# Mutations in an antibody Fv modelled against an EexN family lipoprotein

The site on this EexN family lipoprotein from Enterobacterales posed a mixed chemical problem. Its helices placed hydrophobic side chains among lysines, while a neighboring loop offered polar side chains and exposed backbone. A binder had to cover nonpolar surface while compensating polar groups for the water they lost.

Target sequence: MTLNTRAVVSPLLILSLLALGGCEEKKTEQWYMAHHDELIQDYADCLQTQTFSSERCIPVVNAAKRSKHEPDVAAGIKHVKMEYLQRKTQPENPTS

Starting Fv: VH: QVQLQESGPGLVKPSQTLSLTCSFSGFTEKNDLIRYGWIRQPSGKGLEWLAYISYNGDKDYNPSLKSRLTISKDTSKNQVSLKITSVTAADTAVYFCARAFLGFIPYWGQGTLVTVSS VL: DIQMTQSTSSLSASVGDRVTITCRASQRIDDDLAWYQQKPGKAVKLLIYYASILYSGVPSRFSGSGSGTDYTLTISSLQQEDFATYFCQQASSDPTTFGQGTKLEIK

Structure prediction before any mutation:
Amino acid sequence: MTLNTRAVVSPLLILSLLALGGCEEKKTEQWYMAHHDELIQDYADCLQTQTFSSERCIPVVNAAKRSKHEPDVAAGIKHVKMEYLQRKTQPENPTS
Amino acid sequence: QVQLQESGPGLVKPSQTLSLTCSFSGFTEKNDLIRYGWIRQPSGKGLEWLAYISYNGDKDYNPSLKSRLTISKDTSKNQVSLKITSVTAADTAVYFCARAFLGFIPYWGQGTLVTVSS
Amino acid sequence: DIQMTQSTSSLSASVGDRVTITCRASQRIDDDLAWYQQKPGKAVKLLIYYASILYSGVPSRFSGSGSGTDYTLTISSLQQEDFATYFCQQASSDPTTFGQGTKLEIK
């Protein structure tokens, strides 16, 4: 659980970044294999959106598969999968 | 509420193609974490995964059988189908339809026996 | 392929017994493991997923434990309805594979 990494960010700085519009870097499978914190975070986002086959999530899922023997990736992916499963595990189970 | 029901021929002659259909009920959502597929069990033996197909049509096959397997879906009919070509006695088994979630299988059909015999 | 081995193919026990069934993977699977119950003429039931998470509707007498390559399913107080065959499954690597099964019989 990431409690909070809030930096005091000026509203002017946020608006400047938004004004650039398409400055988003494409994150490739190879990029995720070198940036494990972002891999784990974006993997969690892809679980939430349920879109593993989307253009955005394919490199995340592939990088996770290729990196799953690395201890930090293994632990991080396990954590986010367990959290997701415990919260969402039986979407079609009508009995409680 | 998810329900799965297998439909198959019961008896198939060697060298023919075995065709199986799984009908499922329940609203099908756009959810790439769900895969539909097939698992079989020869009499007195363990379970063997055959194939999965996802909502967007991505297919995944057991490599040991891939050259003989074709999985397909018909979203309008809520059906998933499997074909196995060139069957032999080794393909005699109970065939289960499965609905997997993140690789685990909370929903199975009741199974349908297919016998390959002259 | 990851081979899943259940070293015991058949186990006899009495109602009320504590029963432990083991499963070993040929390589590390990082808790991507499930346990299933199979009875003749019935649909297979998921019991435990991700090694230790109890599936909804499964009685609390069932539990799972283990890590790495060695995993166990425990039934803390065996009931009449628990006599069945139990399979483990790894979902860590394609193709997903199953153990050979352990048949639990009435003593």
């Amino acid at each position: 659980m990431t409690l909070n990494t809030r930096a005091v960010v000026s509203p002017l700085l946020i608006l400047s970044l938004l004004a650039l519009g398409g400055c988003e870097e494409k994150k490739t499978e190879q990029w995720y294999m070198a940036h494990h914190d972002e891999l784990i975070q974006d993997y969690a986002d892809c679980l939430q959106t349920q879109t593993f086959s989307s253009e955005r999530c394919i490199p995340v899922v592939n990088a996770a598969k290729r990196s799953k023997h690395e201890p930090d990736v293994a632990a991080g992916i396990k954590h986010v999968k367990m959290e997701y499963l415990q919260r969402k595990t039986q979407p079609e189970n009508p009995t409680s | 509420q998810v329900q799965l029901q297998e439909s198959g021929p019961g008896l198939v002659k060697p060298s023919q193609t075995l065709s199986l259909t799984c009908s499922f009920s329940g609203f099908t959502e756009k959810n790439d974490l769900i895969r539909y597929g097939w698992i079989r069990q020869p009499s007195g033996k363990g379970l063997e995964w055959l194939a999965y197909i996802s909502y967007n049509g991505d297919k995944d096959y057991n490599p040991s059988l891939k050259s003989r397997l074709t999985i397909s879906k018909d979203t309008s009919k809520n059906q998933v189908s499997l074909k196995i070509t060139s069957v032999t006695a080794a393909d005699t088994a109970v065939y289960f339809c499965a609905r997997a979630f993140l690789g685990f299988i909370p929903y199975w059909g009741q199974g349908t026996l297919v016998t390959v015999s002259s | 392929d990851i081979q899943m081995t259940q070293s015991t193919s058949s186990l006899s026990a009495s109602v009320g017994d504590r029963v432990t069934i083991t499963c070993r993977a040929s390589q590390r699977i990082d808790d991507d493991l499930a346990w299933y119950q199979q009875k003749p003429g019935k649909a297979v039931k998921l019991l435990i997923y991700y090694a230790s998470i109890l599936y909804s509707g499964v009685p609390s007498r069932f539990s799972g434990s283990g890590s790495g390559t060695d995993y166990t399913l425990t039934i803390s107080s065996l009931q009449q309805e628990d006599f069945a065959t139990y399979f483990c499954q790894q979902a860590s690597s394609d193709p997903t594979t199953f153990g050979q099964g352990t048949k639990l019989e009435i003593k």

All structures and binding effects described here were inferred by computation, and none was measured. Binder residues carry H: for the heavy chain or L: for the light chain, and target residues have no prefix. Numbering runs sequentially along each chain and follows no antibody scheme.

In the starting model, CDR-H1 lay against the loop from Q50 to S53, CDR-H3 covered L47, Y84 and L85, and the light chain met K78, K81 and M82. Each candidate was compared with its parent, the best design up to that point.

## H:F101E

H:F101E merited a look because it was predicted to improve binding. In CDR-H3, phenylalanine had rested against Y84 and L85. Glutamate kept the L85 contact and formed a salt bridge with K88, suggesting that charge pairing suited this edge of the hydrophobic patch. The pose also shifted, bringing H:L102 against K81 and breaking the salt bridge between L:D32 and K81, among other changes, so the gain may not have been purely local. The mutation was carried forward.

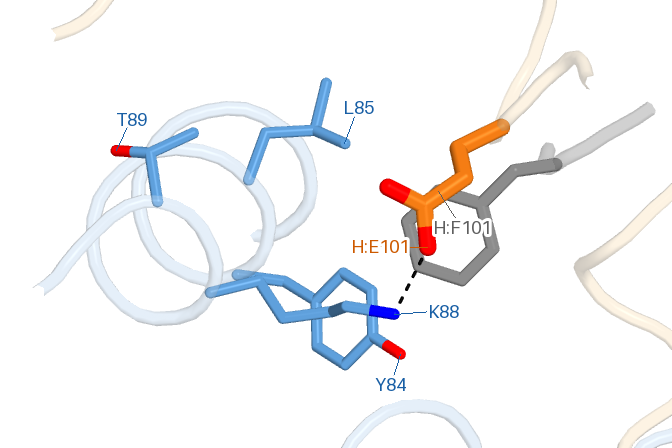
H:F101E is shown with Y84, L85, K88 and T89, with the old side chain gray, the new one orange and target residues blue. Throughout, dashed lines are the polar contacts of just the one model drawn; some don't hold up in repeat predictions, and the text doesn't count them.

## H:D32S

Under H:D32S, the modelled interface became weaker. The CDR-H1 aspartate had lain against F52 and S53 and hydrogen-bonded to both the backbone and side chain of S53. Serine only grazed these residues, probably because its short hydroxyl side chain could not substitute for a carboxylate. The parent was retained.

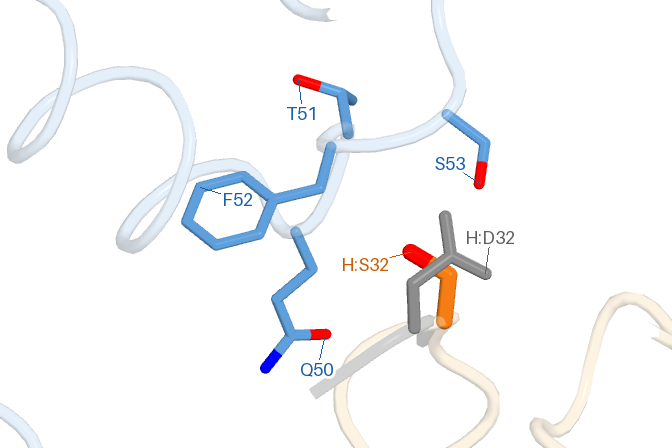
H:D32S is shown beside Q50, T51, F52 and S53.

## L:Y49E

With L:Y49E in the binder, the complex was expected to be about as stable as before. Replacing this framework tyrosine removed most of its contact with L85. Meanwhile, L:Y50 reached L85 and H:L102 reached F52, which may have offset the loss. The mutation was not kept.

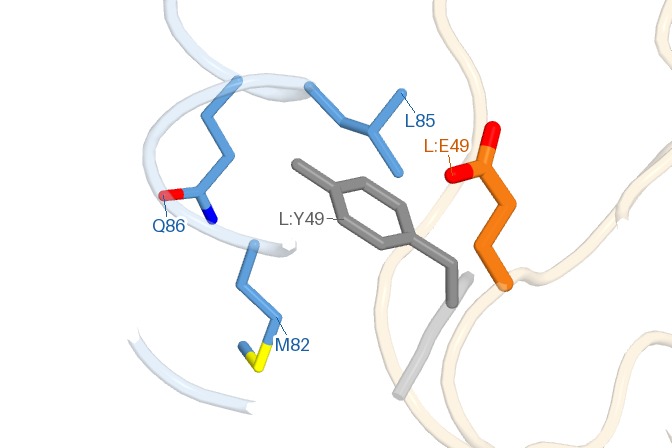
L:Y49E is shown near M82, L85 and Q86.

## L:S92Y

The L:S92Y candidate was compared with the parent, and its predicted binding was judged better. The CDR-L3 serine had made no lasting contact in the parent. Tyrosine lay against K68 and hydrogen-bonded to it through the backbone, its ring plausibly suiting the lysine's long aliphatic stem. Elsewhere, H:E101 settled against Y84, and H:F104 and L:Y50 against L85. This candidate became the parent.

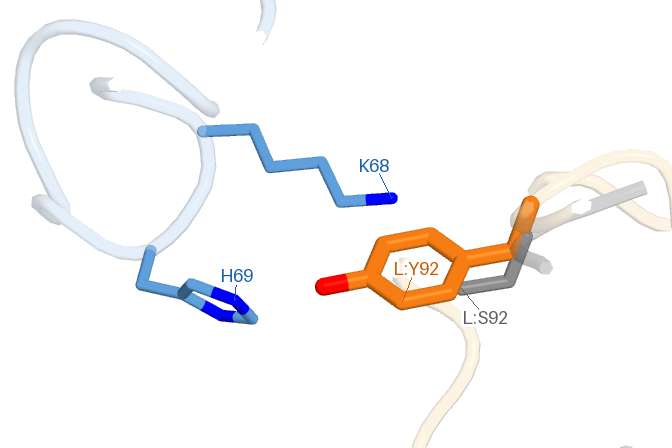
L:S92Y is shown with K68 and H69.

## H:N31S/L:Y92S

H:N31S/L:Y92S deserved attention because it was predicted to impair binding. In CDR-H1, serine touched Q50 as asparagine had, whereas the light-chain reversion gave up the hydrogen bond and most of the contact with K68. Undoing the preceding gain probably contributed, leaving the effect of H:N31S unresolved. Neither mutation was kept.

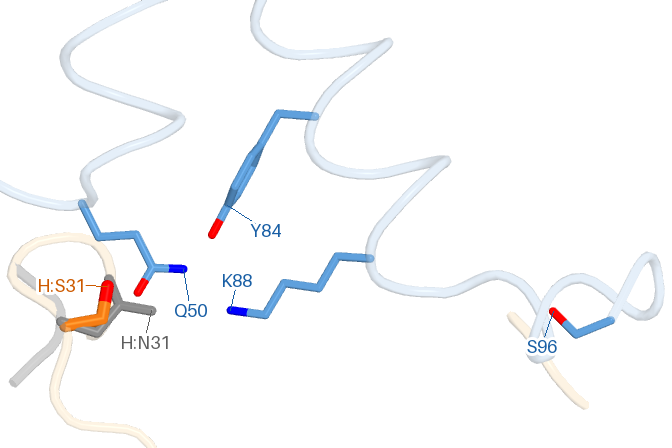
H:N31S is shown with Q50, Y84, K88 and S96.

## H:L33H

Under H:L33H, the computed interface weakened. The CDR-H1 leucine had nestled among L47, Q50, F52 and Y84. Histidine kept these neighbors and added a hydrogen bond to Y84, but H:E101 lost its own bond to that tyrosine, and H:D32 lost its backbone bond to Q50. A polar ring in this largely nonpolar niche apparently disturbed more than it supplied. Leucine stayed.

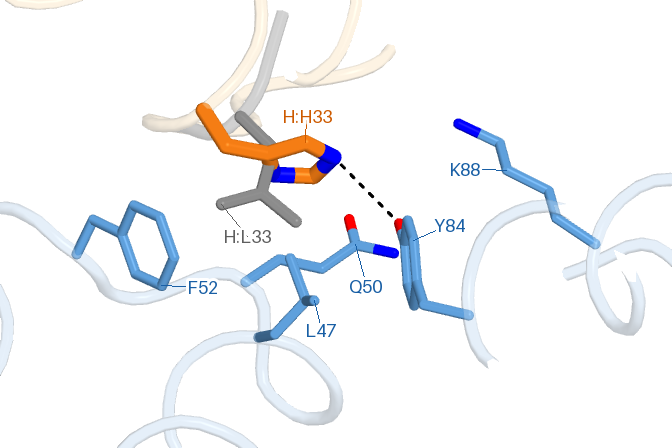
H:L33H is shown among L47, Q50, F52 and Y84.

## H:E101Y

Once the binder acquired H:E101Y, the complex was predicted to be far less stable. Glutamate had contacted Y84, L85 and K88, with a hydrogen bond to Y84 and a salt bridge to K88. Tyrosine retained only L85. Like the original phenylalanine, it offered no charge to pair with the lysine, a likely part of the penalty. The parent was unchanged.

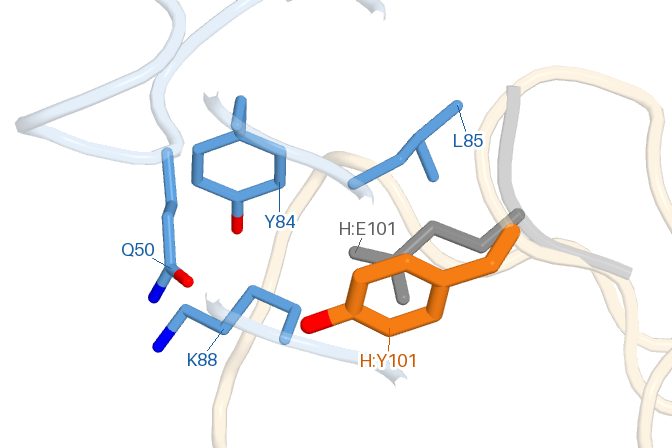
H:E101Y is shown with Q50, Y84, L85 and K88.

## H:D32T

Assessed against the parent, the H:D32T candidate was judged far worse in predicted binding. Aspartate had hydrogen-bonded to the backbone of F52 and S53 and to the S53 side chain, while its own backbone paired with that of Q50. Threonine merely brushed the loop. As with serine, a neutral hydroxyl seemed unable to sustain this network, and the mutation was dropped.

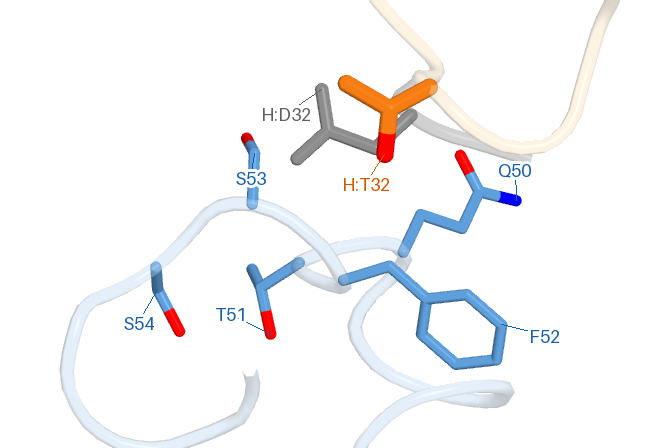
H:D32T is shown beside target residues Q50 to S54.

## H:L102M

H:L102M was of interest because it greatly impaired computed binding. The CDR-H3 leucine had fitted among L47, F52, K81, Y84 and L85. Methionine lost F52 and L85, and H:D32 lost part of its hold on the loop, although new contacts to Q50 and K78 appeared elsewhere. Since both side chains are hydrophobic, leucine's branched shape probably mattered. It was retained.

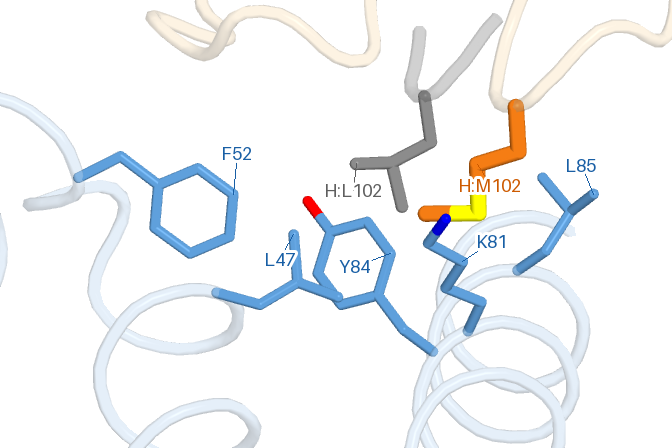
H:L102M is shown among L47, F52, K81, Y84 and L85.

## H:D32W

Under H:D32W, the interface was predicted to become much weaker. The model could not place this candidate reliably, so its contacts were uncertain. Tryptophan removed the carboxylate that had engaged F52 and S53, and it may also have been too bulky for the loop. Aspartate stayed.

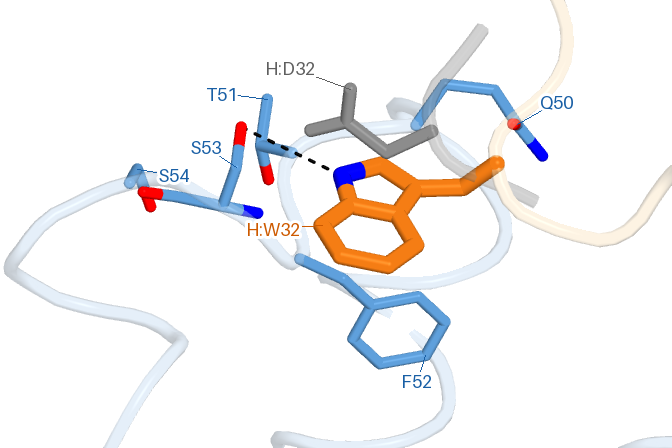
H:D32W is shown with target residues Q50 to S54.

## L:Y49M

With L:Y49M in place, the modelled complex was less stable. Methionine lay against L85 just as tyrosine had, so the contacts did not explain the decline. Loss of the ring alone was an insufficient reason, because glutamate had been tolerated here in an earlier parent. The mutation was set aside.

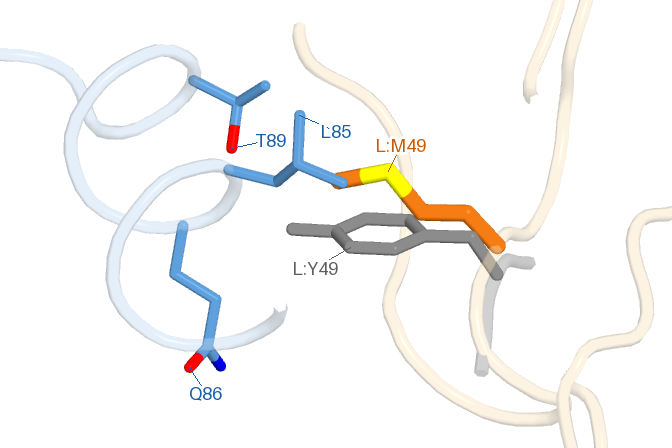
L:Y49M is shown near L85, Q86 and T89.

## H:E101D/L:Y49R

The H:E101D/L:Y49R candidate was weighed against the parent, and its computed binding was judged far worse. Aspartate kept L85 but lost Y84 and K88, suggesting that the shorter acid could not reach them. Arginine preserved the L85 contact but brought positive charge toward a lysine-rich helix. Either mutation could have contributed, and neither was kept.

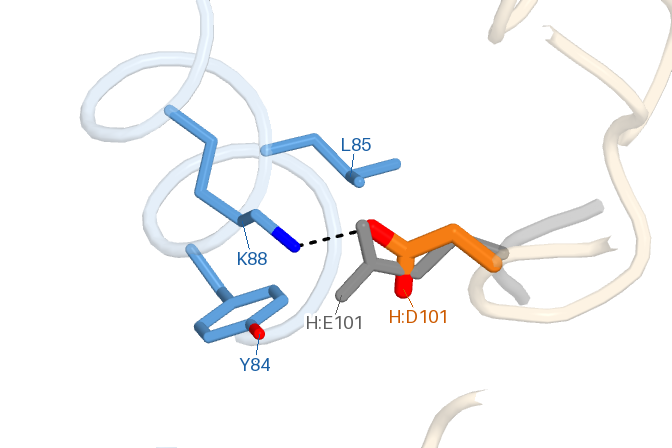
H:E101D is shown with Y84, L85 and K88.

## H:N31W

H:N31W warranted a look because it severely impaired predicted binding. Asparagine had rested against Q50, whereas tryptophan found no lasting partner. H:D32 also lost its backbone bond to Q50, and H:E101 its bond to Y84, suggesting that the large ring unsettled neighboring interactions. Asparagine stayed.

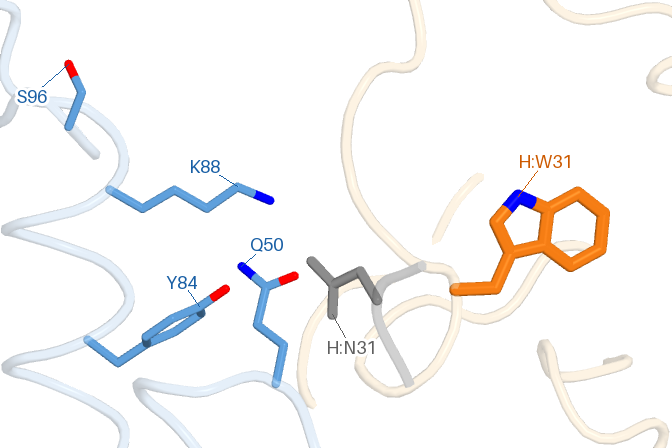
H:N31W is shown with Q50, Y84, K88 and S96.

## H:E101A/L:D30Y

Under H:E101A/L:D30Y, the modelled interface remained about as strong. Alanine gave up the interactions with Y84 and K88 and scarcely reached L85. In CDR-L1, where aspartate had only skimmed A74 and K78, tyrosine rested on A74 and hydrogen-bonded to the H69 backbone. A gain there may have balanced a loss in CDR-H3, but neither mutation was tested alone. The parent was retained.

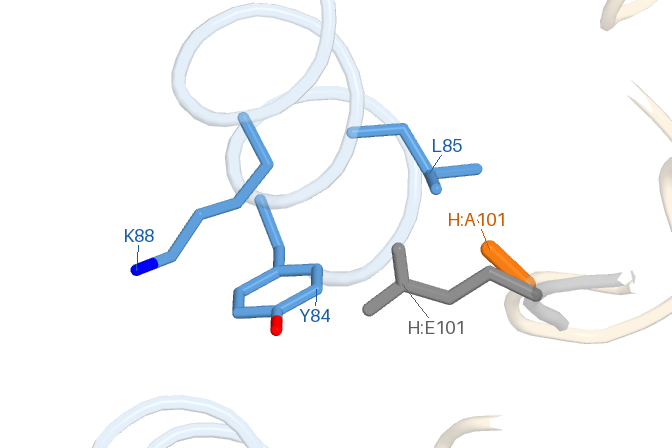
H:E101A is shown with Y84, L85 and K88.

## H:G57D/H:P106F

Once the binder acquired H:G57D/H:P106F, the complex was expected to be more stable. In CDR-H2, neither glycine nor aspartate made a persistent target contact. In CDR-H3, phenylalanine reached L85 and T89, which proline had not engaged. Wider coverage of the helix was a plausible explanation, although the contributions of the two mutations were not separated. Both were carried forward.

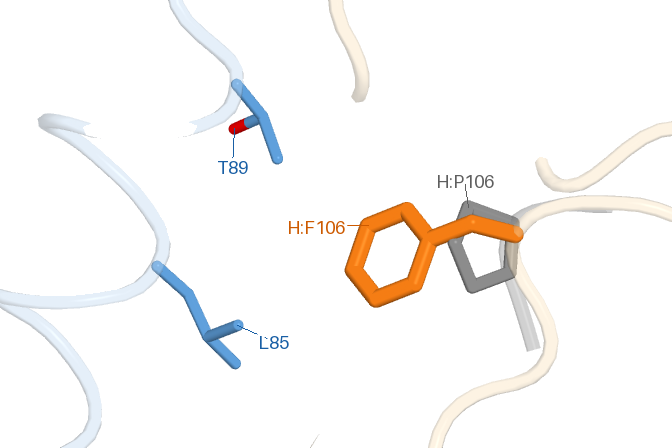
H:P106F is shown beside L85 and T89.

## H:N31V

Compared with the parent, the H:N31V candidate was judged worse in predicted binding. In this parent, asparagine both touched Q50 and hydrogen-bonded to Y84. Valine kept the Q50 contact but had no polar group to offer Y84, and H:D32 lost its backbone bond to Q50. Both losses probably contributed, and the mutation was dropped.

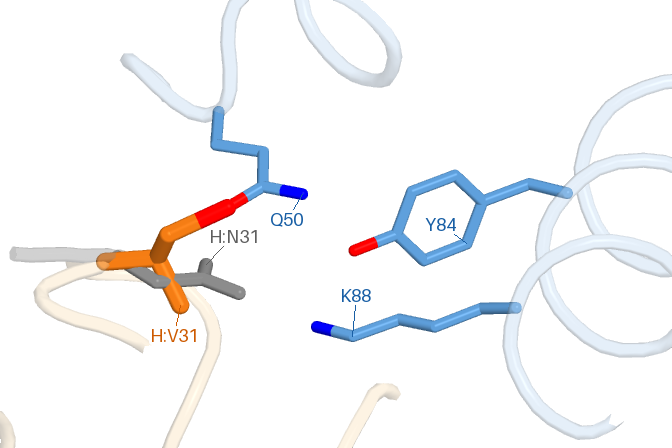
H:N31V is shown with Q50, Y84 and K88.

## H:G57D/H:F101E/H:P106F/L:S92Y

The best design overall combined these mutations. Its predicted binding was far better than that of the starting Fv, and its interface was modelled with confidence.

Final Fv: VH: QVQLQESGPGLVKPSQTLSLTCSFSGFTEKNDLIRYGWIRQPSGKGLEWLAYISYNDDKDYNPSLKSRLTISKDTSKNQVSLKITSVTAADTAVYFCARAELGFIFYWGQGTLVTVSS VL: DIQMTQSTSSLSASVGDRVTITCRASQRIDDDLAWYQQKPGKAVKLLIYYASILYSGVPSRFSGSGSGTDYTLTISSLQQEDFATYFCQQAYSDPTTFGQGTKLEIK

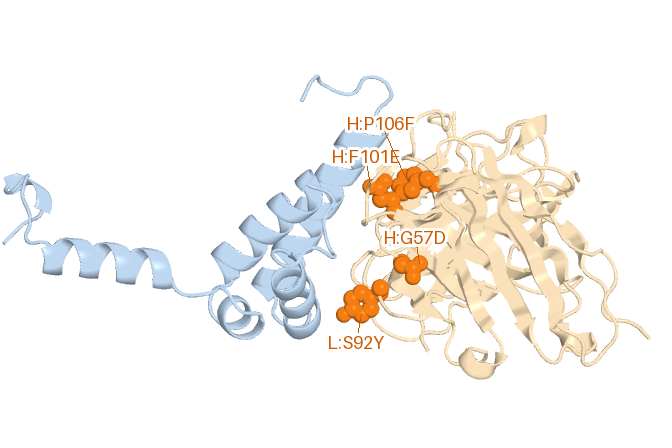
The whole final complex is shown with the target pale blue, the binder pale orange and side chains that differ from the start as orange spheres.

Against the target's polar loop, the predictions favored aspartate at H:32 for its hydrogen bonds, with asparagine at H:31 linking Q50 and Y84. Leucines at H:33 and H:102 suited the nonpolar niche of L47, F52 and Y84, and glutamate at H:101 had the charge and reach for K88. At the margins, the predictions favored aromatic rings: tyrosine at L:92 against K68, and phenylalanine at H:106 against L85 and T89, although the latter was tested only alongside H:G57D. They argued against hydroxyl or bulky side chains at H:32, hydrophobic ones at H:31, histidine at H:33, methionine at H:102 or L:49, and an aromatic ring at H:101.